# Editing a minibinder against ribosomal protein uL13

Target, large ribosomal subunit protein uL13 from DPANN archaea: MEKKTIIMNAENSIVGRLASFAAKNALEGNQVVIINAEKAILTGSKQSALSRMKRKLDLRGKGNPRKGPKFSRMPDRVLRRAVRGMLPFTSRRGREALRRVMVFISVPAEFQGKELTKLPGAKVEKRKKYVELGEVCRLLGARW

Starting binder, an 84-residue miniprotein: QEFFEKLFEELDEKELPAFIEAAFDSAGQVMEMFFEEEDQRRFLQLMREFIENFGDPEALRRLFREFFEYFFGEYEEEEEEEEQ

Co-folded model of the target and the binder:
């Protein structure tokens, strides 16, 4: 199968579903670029999303200087972490796939005007509570 | 997707349980943080089935196919546009 570059717009996309789609494409050998990472969404209340993120930060050894000295609160790094979770990362295939995934805040100049791949199941229903990933990251102290 | 089915068939039967376990372990680390409660519930169900069928390669192939279709496939409930 011919390898391609898949450019995904994270805006209005549920983080987990976006990560699944990105992981699938990376496992197939494609290069994956995700833009507007800060505009991806988490469903539920702001407080619920914040709580879930804080719990993971505490469990990952926040004070361990040798293991990525701080779990990053930057939206692009968080989203890439979600992609990593949907890969069989302990396998060589999973680790190689993650290297094909690039995630950006906003739209880098080199990707402006490029065609975007539509994301399945990414629509945000108005009946559900949601919050942007960037908002949660800012509440955790991130600045960009 | 046919890619994952081909991948699965190419794995040695000895490697199959470890591969699935690694995939579930990785996904489990992000399930609560990034997925809806419905997705989390389905994931837990699939994990229980994995444990119950650990020694059955055909069941494990079916189980991984179910996992892939659910988490990497399309959502079906989007077709109801007037839910008010």
């Amino acid at each position: 199968m011919e390898k391609k570059t898949i450019i995904m717009n994270a805006e209005n996309s549920i983080v987990g579903r976006l990560a699944s789609f990105a992981a699938k494409n990376a496992l197939e050998g494609n290069q994956v670029v995700i833009i507007n990472a800060e505009k991806a969404i988490l469903t539920g209340s702001k407080q619920s999303a914040l709580s879930r993120m804080k719990r993971k930060l505490d469990l990952r050894g926040k004070g361990n200087p040798r293991k990525g000295p701080k779990f990053s609160r930057m939206p692009d790094r968080v989203l890439r972490r979600a992609v990593r979770g949907m890969l069989p990362f302990t396998s060589r295939r999973g680790r190689e796939a993650l290297r094909r995934v690039m995630v950006f805040i906003s739209v880098p100049a080199e990707f402006q005007g490029k065609e975007l791949t539509k994301l399945p199941g990414a629509k945000v229903e108005k009946r559900k509570k949601y919050v942007e990933l960037g908002e949660v990251c800012r509440l955790l102290g991130a600045r960009w | 997707q046919e890619f994952f089915e081909k991948l699965f068939e190419e794995l040695d039967e000895k490697e199959l349980p470890a591969f699935i376990e690694a995939a579930f372990d990785s996904a489990g680390q992000v399930m609560e943080m990034f997925f809806e409660e419905e997705d989390q519930r389905r994931f837990l169900q699939l994990m229980r089935e994995f444990i119950e069928n650990f020694g059955d390669p055909e069941a494990l192939r079916r189980l991984f196919r179910e996992f892939f279709e659910y988490f990497f496939g399309e959502y079906e409930e989007e077709e109801e546009e007037e839910e008010q």

The site on the target combined nonpolar patches with many basic side chains. V15, L42, V78 and A82 formed a hydrophobic cluster, G85 and M86 lay at a helix end leading into the loop around P88, and another helix presented R17, S20, K24 and L27. The starting binder met this surface mainly through its second and fourth helices and the loop after the second.

All structures here were computed, and each outcome describes how binding was predicted to change, with nothing measured. Every mutant was compared with the template, the best design up to that point, which was initially the starting binder. Edits always refer to binder residues.

## Q29L/F35Y/E83D

The predicted effect of Q29L/F35Y/E83D was strongly negative, and the mutant could not be placed reliably on the target. In the template, F35 lay against target G16 and M86, Q29 made a backbone hydrogen bond with target K56, and E83 had no lasting contact. A tyrosine hydroxyl may have been hard to accommodate at 35, although the leucine could also have contributed.

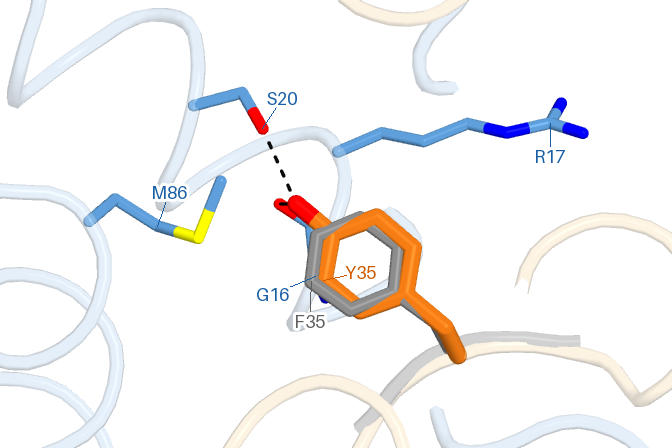
F35Y is shown with the old side chain in gray, the new one in orange, and target G16, R17, S20 and M86 in blue. Throughout, dashed lines are the polar contacts of just the one model drawn; the description keeps to bonds found in a majority of the models.

## A22S/Y70N/F72D

Predicted affinity was far lower for A22S/Y70N/F72D, which had no dependable binding mode. F72 had rested on target S20, K24 and M86, so aspartate probably put a charge where a nonpolar ring had fitted. The roles of the others seemed smaller: Y70 had a backbone hydrogen bond with target R17, and A22 only grazed target T90.

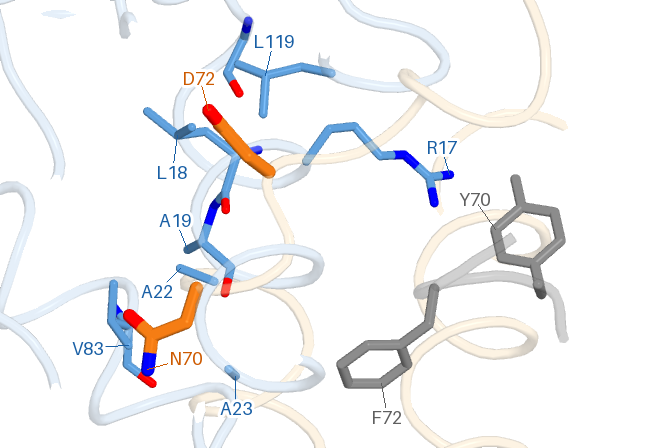
F72D and Y70N are overlaid on the template's pose, with target residues including I14, R17, A19 and A23.

## F3L/V30D/F71R

F3L/V30D/F71R was expected to hurt badly, leaving the binder's position uncertain. V30 had sat against target G85, where burying a carboxylate would likely be costly. F71, whose backbone bonded to target S20, became a cation near an already basic helix, and F3 lost the ring that touched target L27 and E28. These effects could not be separated.

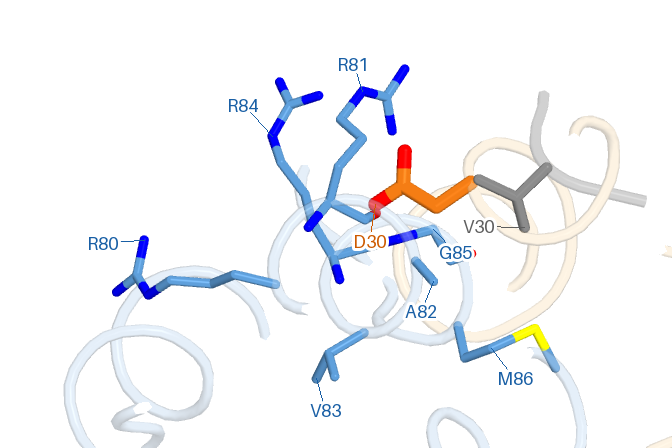
V30D is overlaid on the template's pose beside target R80 through M86.

## A23M/E36Q/Y70W

A23M/E36Q/Y70W was predicted to diminish binding greatly, and no convincing complex emerged. E36 had touched target T43 and formed a salt bridge with target K128, which neutral glutamine could not keep. The other edits added bulk at A23, just within reach of target P88, and at Y70, beside target R17, so crowding was also plausible.

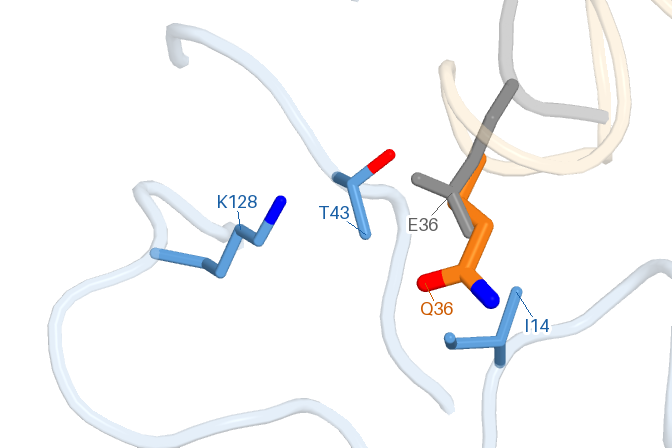
E36Q is shown with target I14, T43 and K128.

## L7Q/E32P/F35P

For L7Q/E32P/F35P, the predicted effect was again sharply negative, with no trustworthy placement. Proline lacks an amide hydrogen and restricts the backbone. It may have distorted the second helix at E32, which had a backbone hydrogen bond with target R52 and a salt bridge with target R55. F35P also removed the ring from target G16 and M86, while L7 had merely brushed target R93.

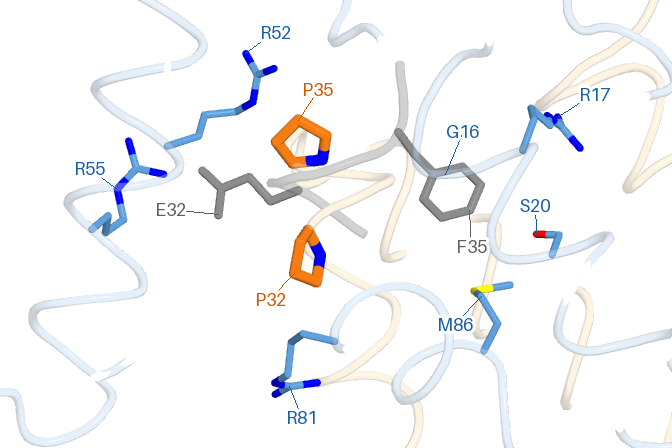
F35P and E32P are overlaid on the template's pose near target G16, M86, R52 and R55.

## E32D/E36D/Y75E

E32D/E36D/Y75E left predicted affinity about the same, and the template was retained. D32 kept the backbone bond with target R52 and switched its salt bridge from target R55 to K56. The shorter D36 lost target K128 and hardly reached T43, while position 75 moved from target R17 to G121. The particular salt bridges of E32 and E36 therefore seemed dispensable, at least while both residues stayed acidic.

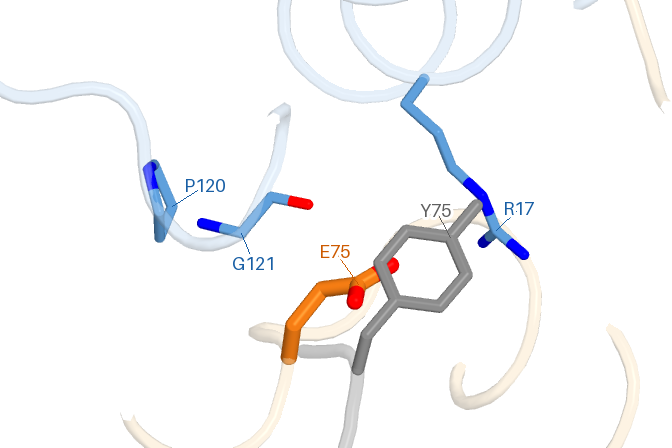
Y75E is shown with target R17, P120 and G121.

## Q29S/E36R/E83D

Q29S/E36R/E83D was expected to hurt severely, and its docking was unresolved. Arginine at 36 reversed the charge facing target K128, making repulsion a reasonable explanation. However, Q29, near target K56, and the noncontacting E83 had both changed as well, as they had in the first mutant.

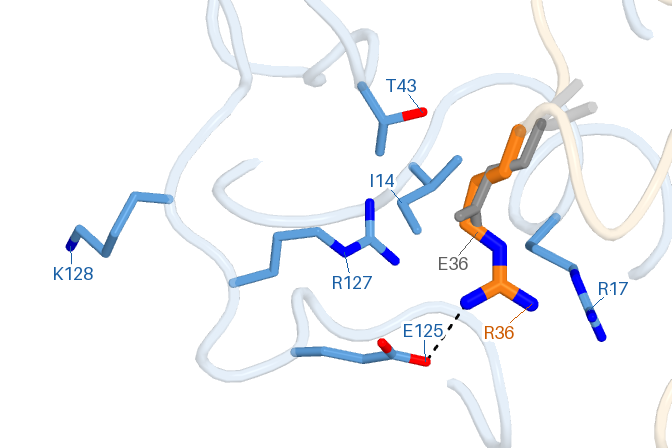
E36R is shown among target I14, R17, T43, E125, R127 and K128.

## Q1I/A22L/E83A

Predicted affinity fell steeply with Q1I/A22L/E83A, and the binder found no well-defined position. Isoleucine could not reproduce the side-chain hydrogen bonding available to Q1, which had bonded to target K24. Leucine at 22 may have crowded the loop around target T90, while E83 had no contact to lose. These modest contacts did not clearly explain so large an effect.

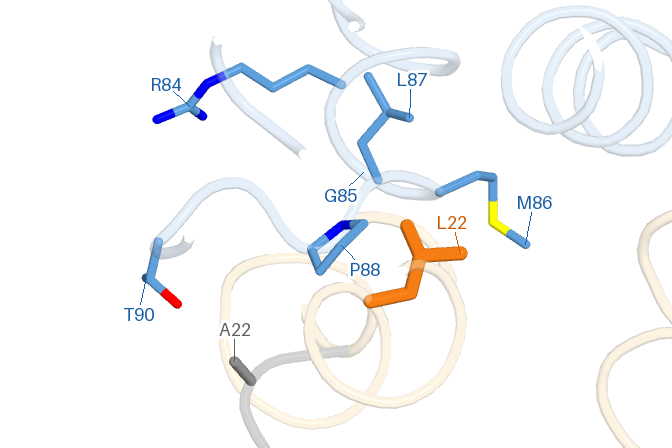
A22L is overlaid on the template's pose beside target R84 through P88 and T90.

## F19W/F34S/E36L

F19W/F34S/E36L had a strongly negative predicted effect and gave no reliable complex. F34 had nestled among target V15, L42, V78 and A82, with a backbone-to-backbone hydrogen bond to G16. Small, polar serine would leave that hydrophobic cluster unfilled. The mutant also lost the acid facing target K128 and carried a larger ring at 19, against target P88.

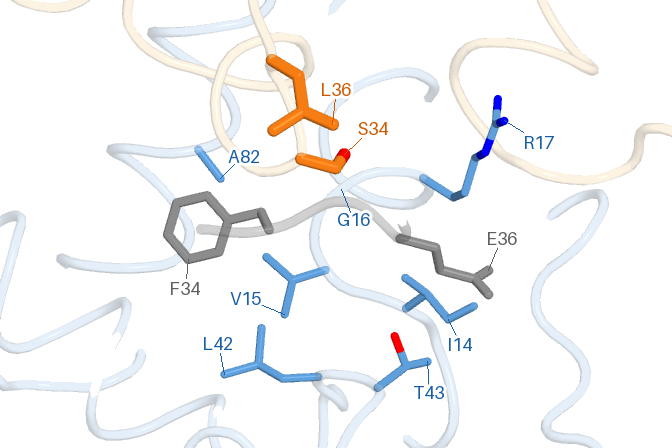
F34S and E36L are overlaid on the template's pose, with target residues including V15, G16, L42, T43 and A82.

## F71R/F72R/E83L

F71R/F72R/E83L was predicted to diminish binding drastically, with no settled orientation on the target. E83 had been outside the interface, but the phenylalanines had been beside target S20, and F72 also met K24 and M86. Adjacent arginines probably sacrificed nonpolar contact while bringing positive charge toward target R17 and K24.

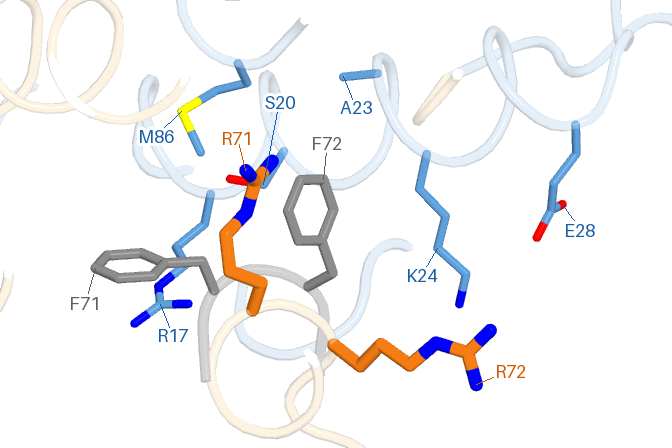
F72R and F71R are overlaid on the template's pose near target R17, S20, K24 and M86.

## L7R/S26T/F34S

Much lower affinity was predicted for L7R/S26T/F34S, whose placement was also uncertain. F34S again took the ring out of the hydrophobic cluster, which supported its importance without isolating it. L7R put a cation near target R93. S26T added a branch to a residue that fitted against target G85 and hydrogen-bonded to the backbone of target L87.

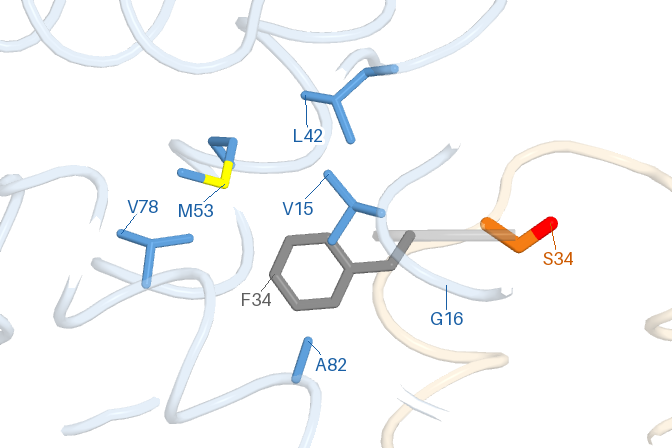
F34S is overlaid on the template's pose among target V15, G16, L42, M53, V78 and A82.

## E13D/F72Y/Y75D

The predicted effect of E13D/F72Y/Y75D was roughly neutral, so the template stayed. Y72 preserved the ring's contacts with target S20, K24 and M86 and added a hydrogen bond to the M86 backbone. D75 gave up contact with target R17, and position 13 engaged the target in neither form. A gain and a loss may have cancelled, or both may have been small.

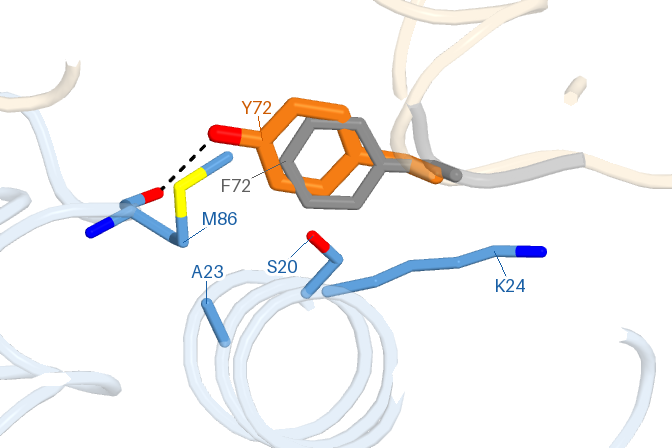
F72Y is shown with target S20, A23, K24 and M86.

## E32G/F68W/F72Y

E32G/F68W/F72Y was expected to help, and this mutant became the template. The larger ring of W68 extended the contact from target K24 to L27, and Y72 again bonded to the backbone of target M86. G32 lost the salt bridge with target R55 but kept the backbone bond with R52, suggesting that the backbone mattered more than the charge there. The aromatic edits plausibly supplied the gain, though neither was tested alone.

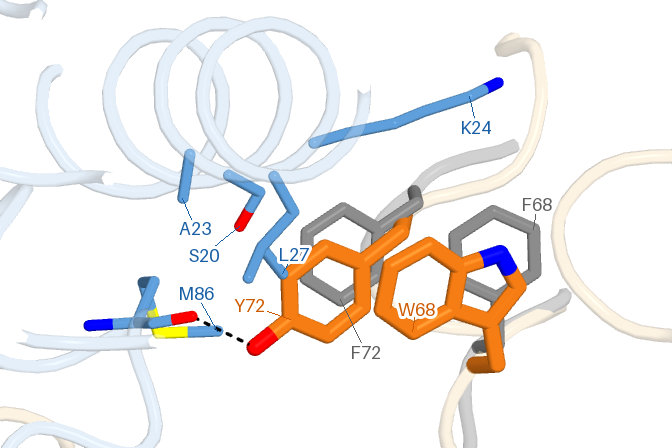
F72Y and F68W are shown with target S20, A23, K24, L27 and M86.

## F4P/V30I/E76R

F4P/V30I/E76R was predicted to boost binding greatly, and all three edits were carried forward. Like valine, I30 lay against target G85, and its extra carbon may have improved the fit over this glycine, which has no side chain to cover its backbone. Position 4 had no persistent contact in either the template or the mutant. R76 traded a faint contact with target G121 for a seemingly unfavorable approach to R17. The contacts thus did not account well for the size of the gain.

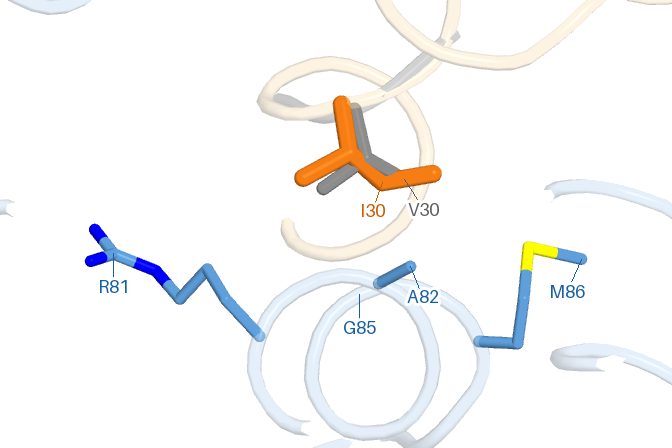
V30I is shown with target R81, A82, G85 and M86.

## E2S/F3Y/G73E

Predicted affinity was higher with E2S/F3Y/G73E, which became the template in turn. E2 had been close to target E28, so serine probably relieved a repulsion. Y3 stayed on target L27 but no longer touched R93, and E73 just reached target K24, where glycine had made no steady contact. Elsewhere, binder E74 gained contact with target P120 and Y72 lost a backbone hydrogen bond with target K24. No single change could be credited.

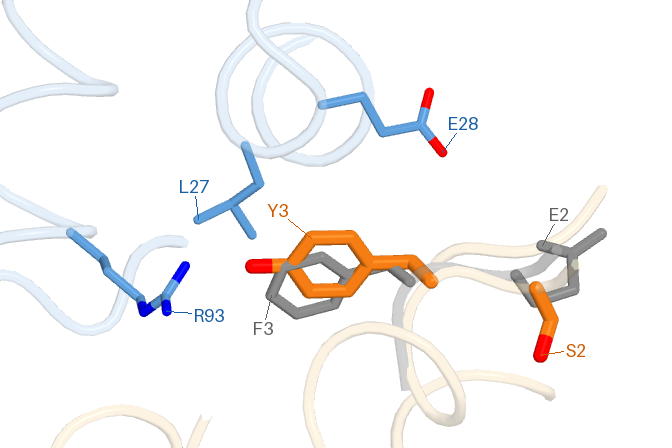
F3Y and E2S are shown with target L27, E28 and R93.

## D39S/E74F/E78P

D39S/E74F/E78P was expected to hurt, and the edits were not kept. F74 spread beyond target P120 onto R17, F21, G121 and A122. However, S39 reduced a salt bridge with target R17 to a hydrogen bond, and binder E36 lost its salt bridge with target K128. Position 78 stayed clear of the target. Removing acids near a basic surface may have outweighed the broader nonpolar contact.

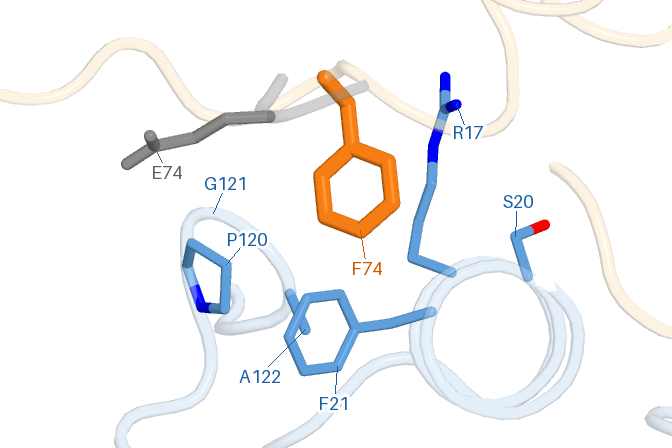
E74F is shown with target R17, S20, F21, P120, G121 and A122.

## What the target wanted from a binder

The best design carried E2S/F3Y/F4P/V30I/E32G/F68W/F72Y/G73E/E76R. Its modelled interface was well defined, and its predicted affinity was far higher than that of the starting binder.

Final binder: QSYPEKLFEELDEKELPAFIEAAFDSAGQIMGMFFEEEDQRRFLQLMREFIENFGDPEALRRLFREFWEYFYEEYREEEEEEEQ

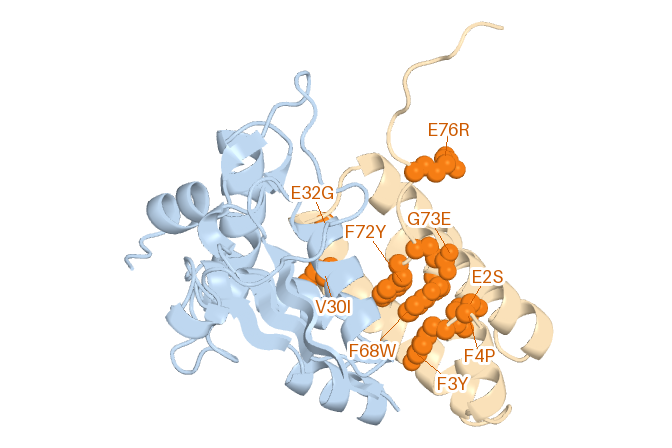
The final complex is shown with the target in pale blue, the binder in pale orange, and side chains that differ from the start as orange spheres.

The predictions favored a nonpolar center, although the grouped edits left each position's share uncertain. Binder F34 filled the cluster of target V15, V78 and A82, with M33 against target M53 and F35 against G16 and M86. Target G85 was covered by binder I30 and S26, the latter also bonding to the backbone of target L87 and F89. Aromatic side chains suited the rest: binder Y3 and W68 on target L27, and F71 and Y72 on target M86, where tyrosine added a hydrogen bond.

At the edges, the predictions favored acids facing the target's basic residues, with binder D39 at R17, E36 at K128 and E10 at R93, and a neutral residue at position 2, near target E28. Positions 32 and 75 were more forgiving. The edits to avoid, judging from the mutants that contained them, were charges at 30, 71 or 72, serine at 34, proline at 32 or 35, and loss of the acid at 36 or 39.